# Substitutions in a nanobody designed against a helix-turn-helix regulator

The target is a helix-turn-helix transcriptional regulator from Bacillales: MPLSVPIWNEGRVGSVLRLLLMMEFGTLINACRTRAGFSQEKLAEMLNRSRSCISKFEKNKKTVDAETFFRVLDLTNSKDILFSIASGVDFVTIAQQILQVTGVGG

The starting nanobody, numbered sequentially along its chain, is: QVQLVEYGGGSVQAGGYLRLSCVASGSISSFIFIGWYRQAPGKERELVASIFVGGYPIYADSVKGRFTISRDNAKNTVYLQMNSLKPEDTAVYYCAARRFSYSSRQYWGQGTQVTVSS

This is the structural model for those sequences.
Amino acid sequence: MPLSVPIWNEGRVGSVLRLLLMMEFGTLINACRTRAGFSQEKLAEMLNRSRSCISKFEKNKKTVDAETFFRVLDLTNSKDILFSIASGVDFVTIAQQILQVTGVGG
Amino acid sequence: QVQLVEYGGGSVQAGGYLRLSCVASGSISSFIFIGWYRQAPGKERELVASIFVGGYPIYADSVKGRFTISRDNAKNTVYLQMNSLKPEDTAVYYCAARRFSYSSRQYWGQGTQVTVSS
Repeated sequence: MPLSVPIWNEGRVGSVLRLLLMMEFGTLINACRTRAGFSQEKLAEMLNRSRSCISKFEKNKKTVDAETFFRVLDLTNSKDILFSIASGVDFVTIAQQILQVTGVGG
Repeated sequence: QVQLVEYGGGSVQAGGYLRLSCVASGSISSFIFIGWYRQAPGKERELVASIFVGGYPIYADSVKGRFTISRDNAKNTVYLQMNSLKPEDTAVYYCAARRFSYSSRQYWGQGTQVTVSS
């Protein structure tokens, strides 16, 4: 399934576009969890979910609902990114900023 | 398909107040956020305030302390209370919303004019 299909070709690409959006949410969840210092197991416990569920969210293998996503932001003290989200900054860019600012290499 | 309609624009003197309403044609609980944006002549459209699922509001620095965003889920309506208005608040104000879904489409209203005279 080609992820390179342009967004302006929307008549054919509903499921491809879904995959792009799903992948971006997982990247944000991973960045926020990592910045907060939580293991996947710890975040899963806080959400009353399995670790496998968190791993699938982060790999974009499972769709996250809005309430769960917002709970992740709350639990990881990541509400600081909401202005960027509402301003139209893409989620991958936001995740990179989170990881770069915190010096995730440490 | 979602339609958003803005109400409450108009002309006021500096120091005055207005309340804008954004009414959605469907349930607002499916949006990750609903927000207000404005565009003054010759300028780019900018975020003014947004309210996220769960009721969490955010504001541009230029309006903090003067504007308040709120939502009424039963009426599918988001409000912007605009106090201590300044001439630089003059703009067309747009309501916009984005679903959490795969669509990523941002829905826009047609806009309402706010004019603040000195």

All structures and binding outcomes here are computed predictions, and none has been measured experimentally.

Variant 1. Y56S and Y102K, made in the starting design, give a poorer predicted binder. In CDR2, Tyr56 lies against the target's Lys79 and Leu82, which the much smaller serine only grazes. In CDR3, position 102 trades a marginal contact with target Leu21 for equally marginal ones with Asn60 and Thr63. The binder shifts, and its Ala60 leaves target Phe83. Loss of the ring at 56 is a plausible cause, although the substitutions are not separated. The starting design remains the template, the best design so far and the basis of the next variant.

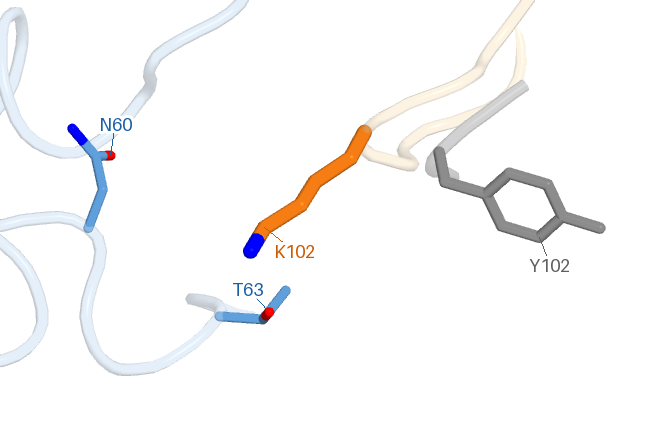
Y102K near target Asn60 and Thr63, with the old binder overlaid on the new pose; close-ups show the old side chain in gray, the new one in orange and target residues in blue. In every panel, a dashed line is a polar contact in that particular model; only those that persist from model to model count as bonds in the text.

Variant 2. The CDR2 pair S50Y and F52I is computed to be strongly unfavorable. In the template, Ser50 just reaches target Ala86, while Phe52 rests on a nonpolar helical surface formed by Phe70, Leu82, Ile85 and Ala86. The variant cannot be placed reliably on the target, so its contacts are unknown. Tyrosine may crowd the site, isoleucine may cover it inadequately, or both.

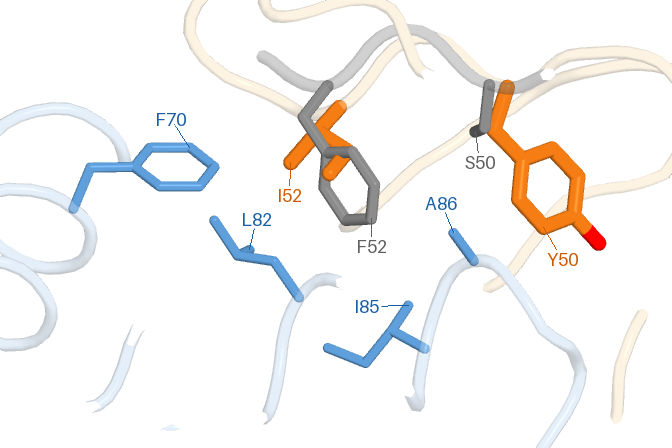
F52I and S50Y with target Phe70, Leu82, Ile85 and Ala86.

Variant 3. With F52R and F100L, computed binding goes down sharply, and no dependable binding geometry emerges. Both substitutions remove an interface ring: Phe52 from the surface around target Leu82, and Phe100 of CDR3 from a second patch comprising Phe25, Val64, Asp65, Ala66 and Phe69. Leucine is at least hydrophobic, whereas arginine brings a charge to a nonpolar site and is the likelier source of trouble.

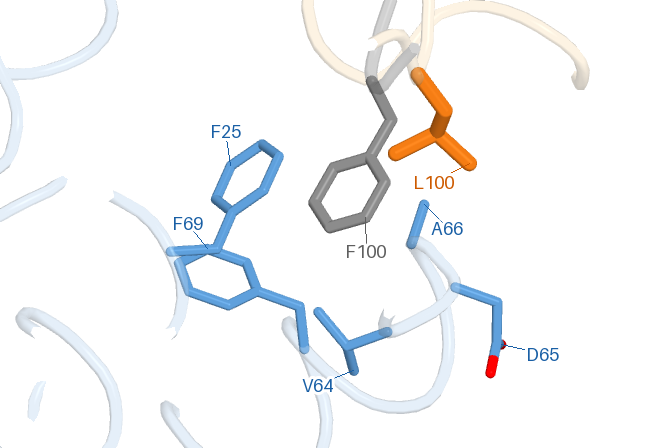
F100L with target Phe25, Val64, Asp65, Ala66 and Phe69, the variant overlaid on the earlier design's pose.

Variant 4. S101R and R105K, both in CDR3, leave predicted binding essentially unchanged. Neither original residue has a persistent contact with the target. In a shifted pose, Arg101 brushes target Thr63 and Asp65, and Lys105 brushes Glu10. Opposite charges thus come near each other, but such glancing, probably water-exposed encounters seem to contribute little. The template is retained.

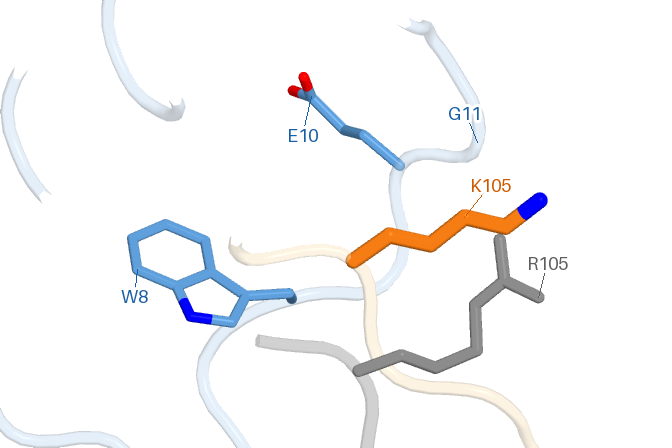
R105K with target Trp8, Glu10 and Gly11.

Variant 5. F52D alone is expected to reduce affinity greatly. The phenylalanine's contacts with target Phe70, Leu82, Ile85 and Ala86 give way to an uncertain placement of the whole binder. Aspartate is too short to cover that surface, and its carboxylate would have to shed water without a charged partner among those residues. This single substitution shows how much the modelled complex depends on position 52.

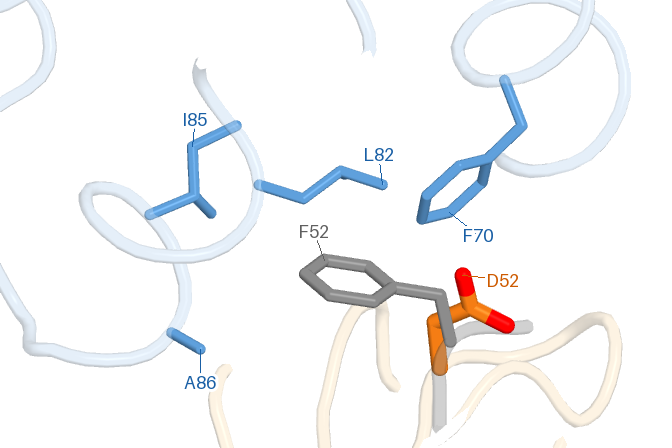
F52D with target Phe70, Leu82, Ile85 and Ala86.

Variant 6. For F100L alone, the predicted effect is neutral. Leucine keeps the contacts with target Phe25, Asp65, Ala66 and Phe69 but loses Val64, and as the binder shifts, its Val53 meets target Glu67. This patch evidently accepts an aliphatic side chain in place of a ring, which points to F52R as the main liability in variant 3. With nothing gained, the template keeps Phe100.

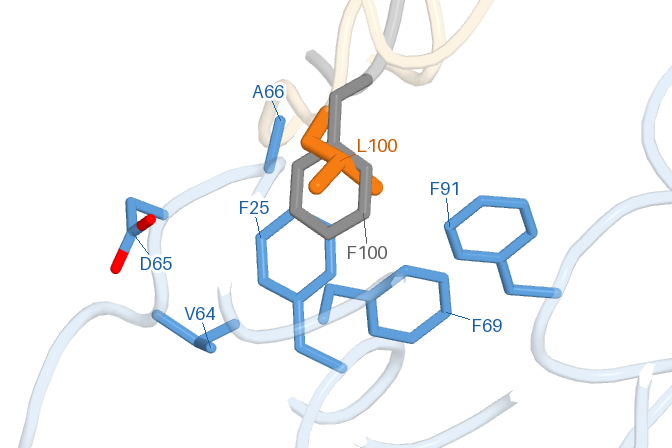
F100L with target Phe25, Val64, Asp65, Ala66, Phe69 and Phe91.

Variant 7. Combining S29G in CDR1 with S50N in CDR2 is computed to be unfavorable. Position 29 stays off the target, and Asn50, like serine, only skims Ala86. The differences appear elsewhere as the binder moves. Its Tyr56 forms a hydrogen bond to target Lys79, and its Arg98 bonds to the backbone of Ile85 and lies against Gly88. Meanwhile, binder Phe52, Ala60 and Phe100 lose target Ala86, Phe83 and Asp65, respectively. The new hydrogen bonds apparently do not repay the lost packing.

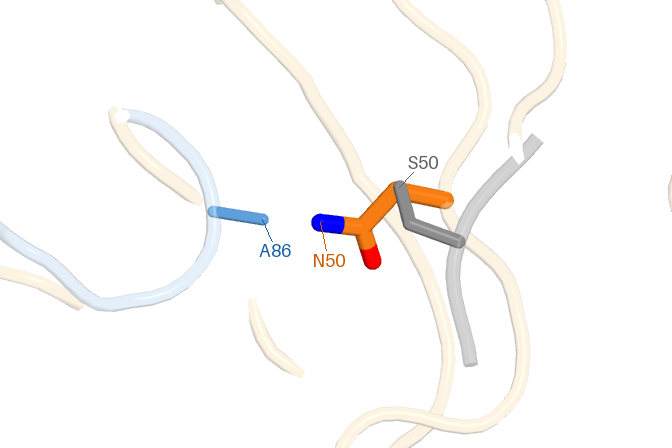
S50N beside target Ala86.

Variant 8. I58V with R105K yields a better predicted binder. Val58 in CDR2 sits against target Leu82 and Phe83 just as isoleucine does, and position 105 has no lasting contact as either arginine or lysine. The contacts therefore do not explain the gain. Valine, shorter by one carbon, may fit more comfortably against the helix, but neither substitution is tested alone. Both pass into the new template.

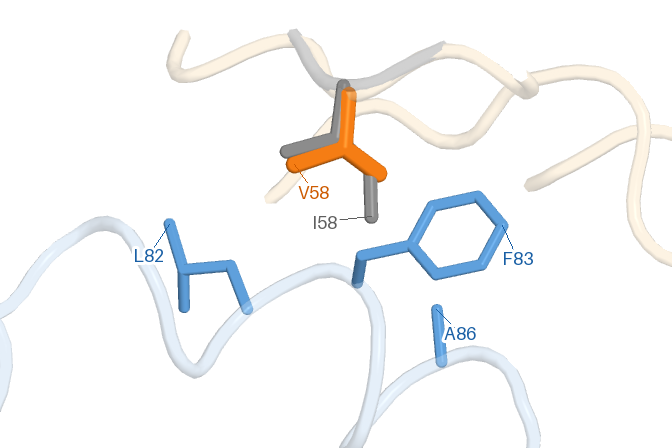
I58V with target Leu82, Phe83 and Ala86, the old binder overlaid on the new pose.

Variant 9. The predicted effect of I32V in CDR1 is negative. In the current template, Ile32 reaches the rings of target Phe25 and Phe70, whereas valine makes no stable contact. The binder also shifts, and its Phe100 parts from target Phe69. The same shortening that is accommodated at position 58 seems here to leave the side chain out of reach of its partners. Ile32 stays.

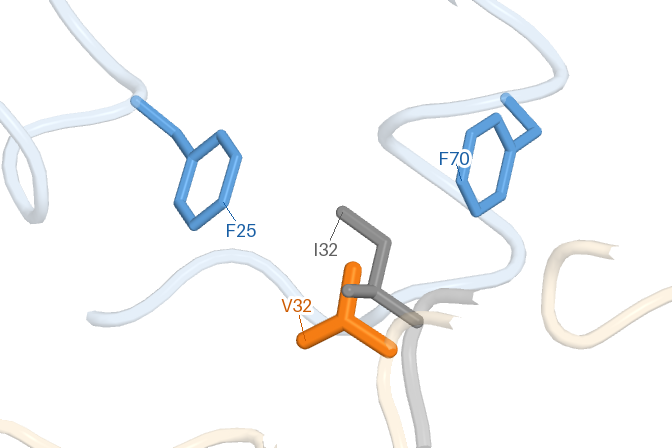
I32V with target Phe25 and Phe70.

Variant 10. F52L makes a far poorer predicted binder, with no well-defined position on the target. Leucine preserves the hydrophobic character of phenylalanine but lacks its broad, flat face, which spans target Phe70, Leu82, Ile85 and Ala86. An exchange tolerated at position 100 is thus not tolerated at 52, suggesting that this site selects for shape as well as hydrophobicity.

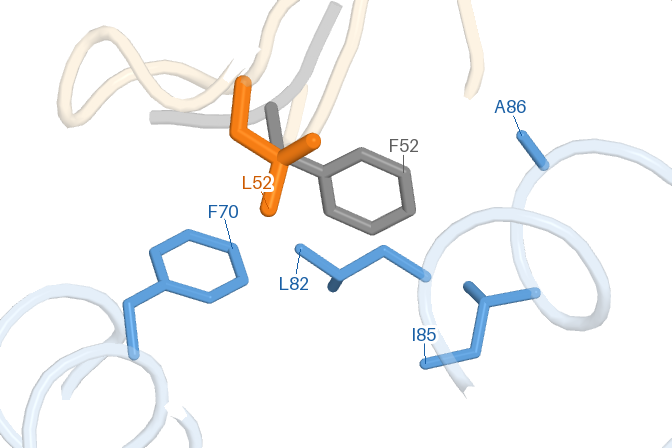
F52L with target Phe70, Leu82, Ile85 and Ala86.

Variant 11. Computed binding also goes down steeply with F52M, and the arrangement of the complex is again unresolved. Methionine is longer than leucine and can bend to suit a nonpolar surface, yet it does not replace the ring between target Phe70 and Ala86. The requirement is probably for a rigid, planar group. The template keeps Phe52.

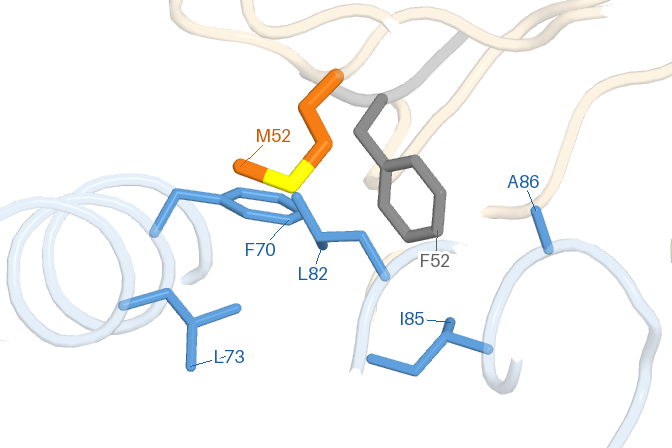
F52M with target Phe70, Leu73, Leu82, Ile85 and Ala86.

Variant 12. F100M is expected to enhance affinity. Methionine retains all the target partners of phenylalanine: Phe25, Val64, Asp65, Ala66 and Phe69. Around it, binder Ile32 exchanges target Phe70 for Phe69, Val53 gains Ala66, and Tyr102 gains Glu24. A slender, flexible chain may fill this patch while letting neighboring residues settle against the target. Unlike the branched leucine of variant 6, it also maintains contact with Val64. Met100 joins the template.

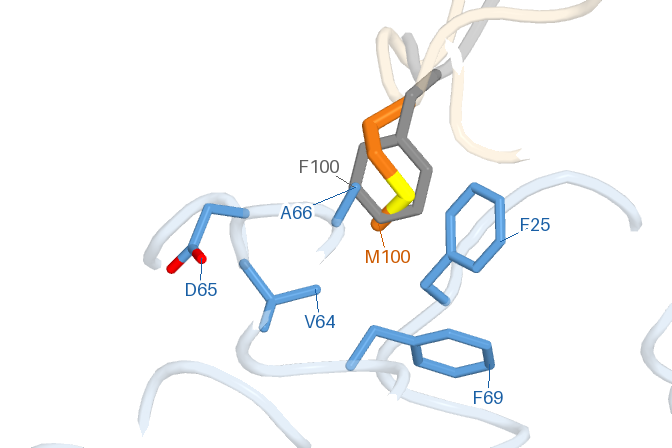
F100M with target Phe25, Val64, Asp65, Ala66 and Phe69.

Variant 13. The adjacent CDR1 substitutions I32L and F33Y are computed to be favorable. Leu32 touches target Phe25, Ala66 and Phe69, as Ile32 now does, while Tyr33 keeps the phenylalanine's contact with Ala86 and gives up Ile85. No added contact accounts for the improvement. Leucine has the reach that valine lacks, and its different branching may suit the target's rings, but the credit belongs to the pair. Both are carried forward.

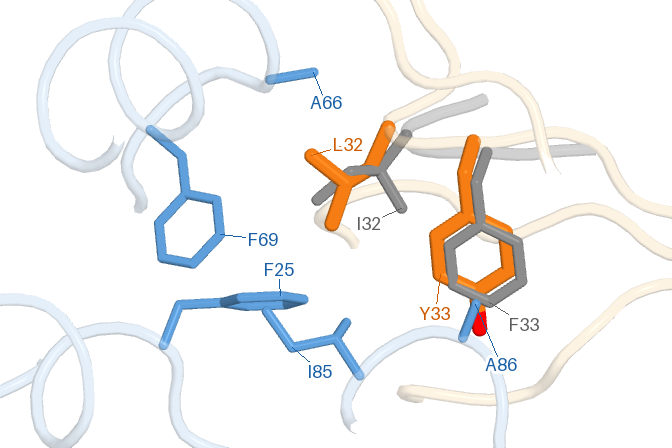
I32L and F33Y with target Phe25, Ala66, Phe69, Ile85 and Ala86.

Variant 14. F52K has a strongly negative predicted effect. Where Phe52 covers target Phe70, Leu82, Ile85 and Ala86, the lysine variant has no trustworthy pose to inspect. Its methylene groups offer some nonpolar surface, but the chain is narrow and ends in a charge that is costly to bury. The gains made elsewhere in the template do not compensate.

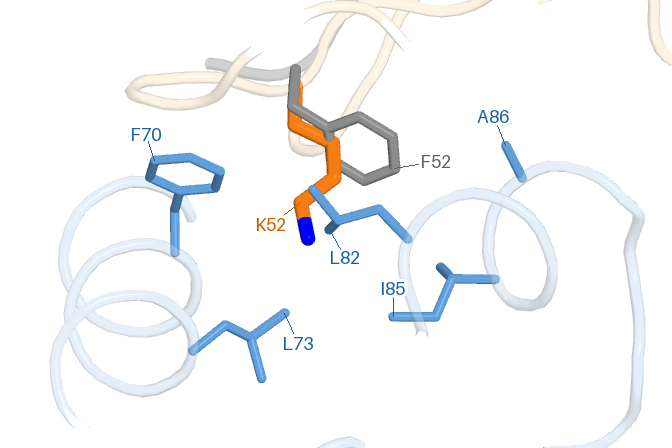
F52K with target Phe70, Leu73, Leu82, Ile85 and Ala86, the variant overlaid on the earlier design's pose.

Variant 15. Y33F together with Q106R produces no appreciable change in computed binding. Phe33 recovers the contact with target Ile85 and keeps Ala86. In CDR3, Arg106 donates a hydrogen bond to the backbone of Ala86, which glutamine only approaches. Additional contacts again bring no predicted advantage. Unless the two effects cancel, the hydroxyl of Tyr33 matters little, which would hint at Leu32 as the source of the gain in variant 13. The template is unchanged.

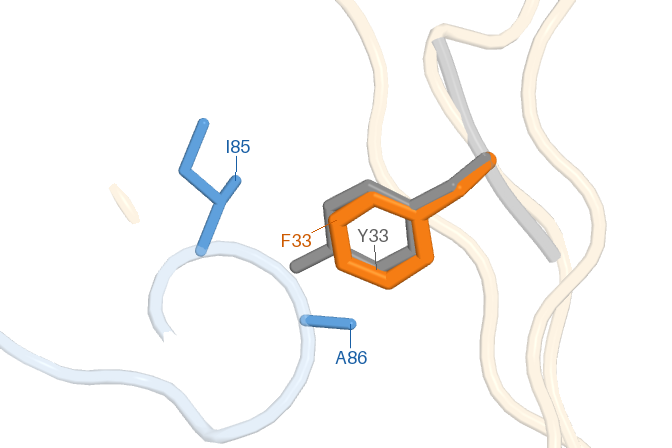
Y33F with target Ile85 and Ala86.

Variant 16. R99F and M100D in CDR3 are expected to reduce affinity. Phe99 loses the arginine's faint contact with target Phe25, and Asp100 retains only Ala66 among the partners of methionine. The binder shifts, drawing its Leu32 away from target Phe69. Aspartate is a plausible culprit, since it places a short, negatively charged group at a largely nonpolar patch that already includes the target's Asp65. R99F may contribute as well, and neither is kept.

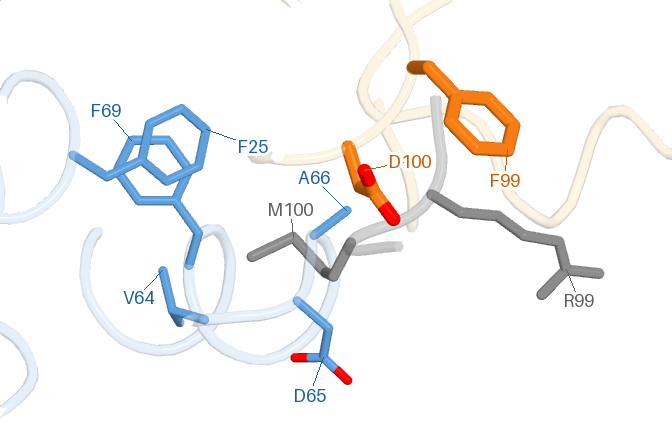
M100D and R99F with target Phe25, Val64, Asp65, Ala66 and Phe69.

Variant 17. G54W and Y59N, both in CDR2, send computed binding down. Gly54 has no regular contact with the target, whereas tryptophan lies against Ala66, Phe70 and Leu82. Position 59 remains at the fringe of Phe83. In the altered pose, binder Ser101 gains target Met22, but Phe52 loses Phe70, and Leu32 loses Ala66 and Phe69. The large indole appears to compete for surface that the binder already uses, although an effect of Y59N cannot be excluded. The template stands.

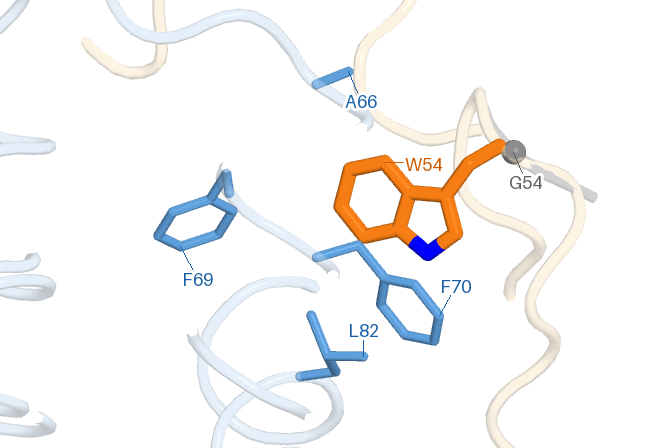
G54W with target Ala66, Phe69, Phe70 and Leu82, the old binder overlaid on the new pose.

Variant 18. V58I and M100F, which restore two starting residues, give a much poorer predicted binder. Ile58 keeps target Leu82 and Phe83, but Phe100 holds only Phe25, Asp65 and Ala66, losing Val64 and Phe69. The binder moves, and its Leu32 loses target Ala66 and Phe69; a new backbone-to-backbone hydrogen bond from binder Tyr102 to target Met23 does not offset this. Because Phe100 reaches Val64 and Phe69 in the starting design, the ring may be harder to accommodate alongside Leu32. The two reversions are not separated, and both are discarded.

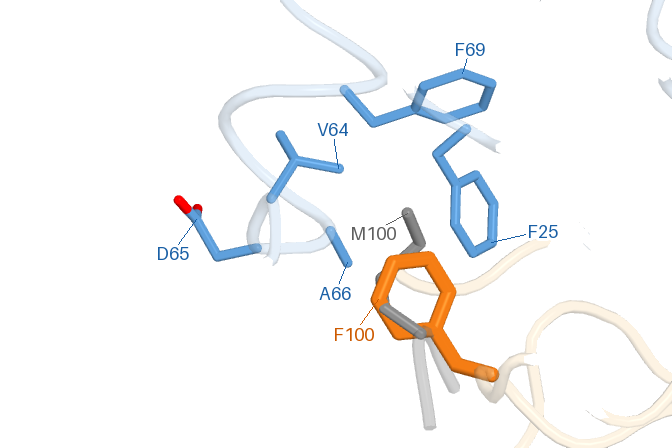
M100F with target Phe25, Val64, Asp65, Ala66 and Phe69.

The best design is variant 13, which carries I32L, F33Y, I58V, F100M and R105K. It is a far better predicted binder than the starting nanobody, and its interface is modelled with confidence. Its sequence is: QVQLVEYGGGSVQAGGYLRLSCVASGSISSFLYIGWYRQAPGKERELVASIFVGGYPVYADSVKGRFTISRDNAKNTVYLQMNSLKPEDTAVYYCAARRMSYSSKQYWGQGTQVTVSS

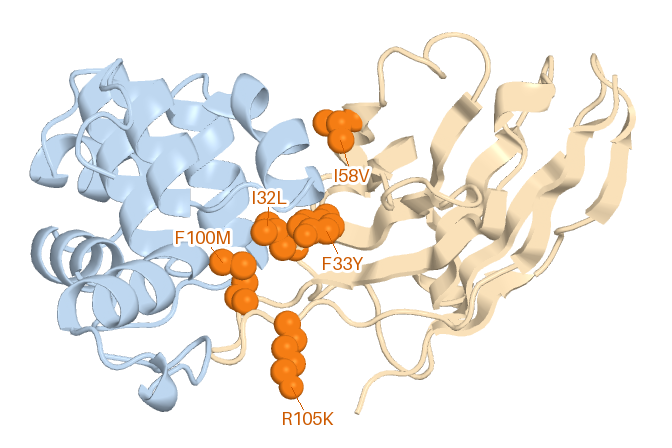
The final complex, with the target in pale blue, the binder in pale orange and the side chains that differ from the start as orange spheres.

Against this target, the predictions favor close nonpolar packing on two neighboring patches. The first, formed by target Phe70, Leu82, Ile85 and Ala86, calls for phenylalanine at binder position 52. Every replacement tried there, aliphatic or charged, is strongly disfavored, though other aromatic residues are untested. Binder Val53, Tyr56 and Val58 surround this anchor, and either phenylalanine or tyrosine appears acceptable at 33. The nanobody's framework extends the interface, with Leu47 and Ala60 against target Phe83 and Tyr37 hydrogen-bonded to the backbone of Ala86.

The second patch, formed by target Phe25, Ala66 and Phe69 with the loop residues Val64 and Asp65, is predicted to prefer flexible methionine at binder position 100. Beside it, position 32 needs a hydrophobic side chain with the reach of leucine or isoleucine.

The predictions argue against charge at 52 and valine at 32. Less directly, since the evidence comes from paired substitutions, they also disfavor aspartate at 100, serine at 56 and added bulk at 50 or 54. Extra hydrogen bonds and peripheral charges bring no computed gain in these variants, and new contacts are a poor exchange when they displace the binder from either patch.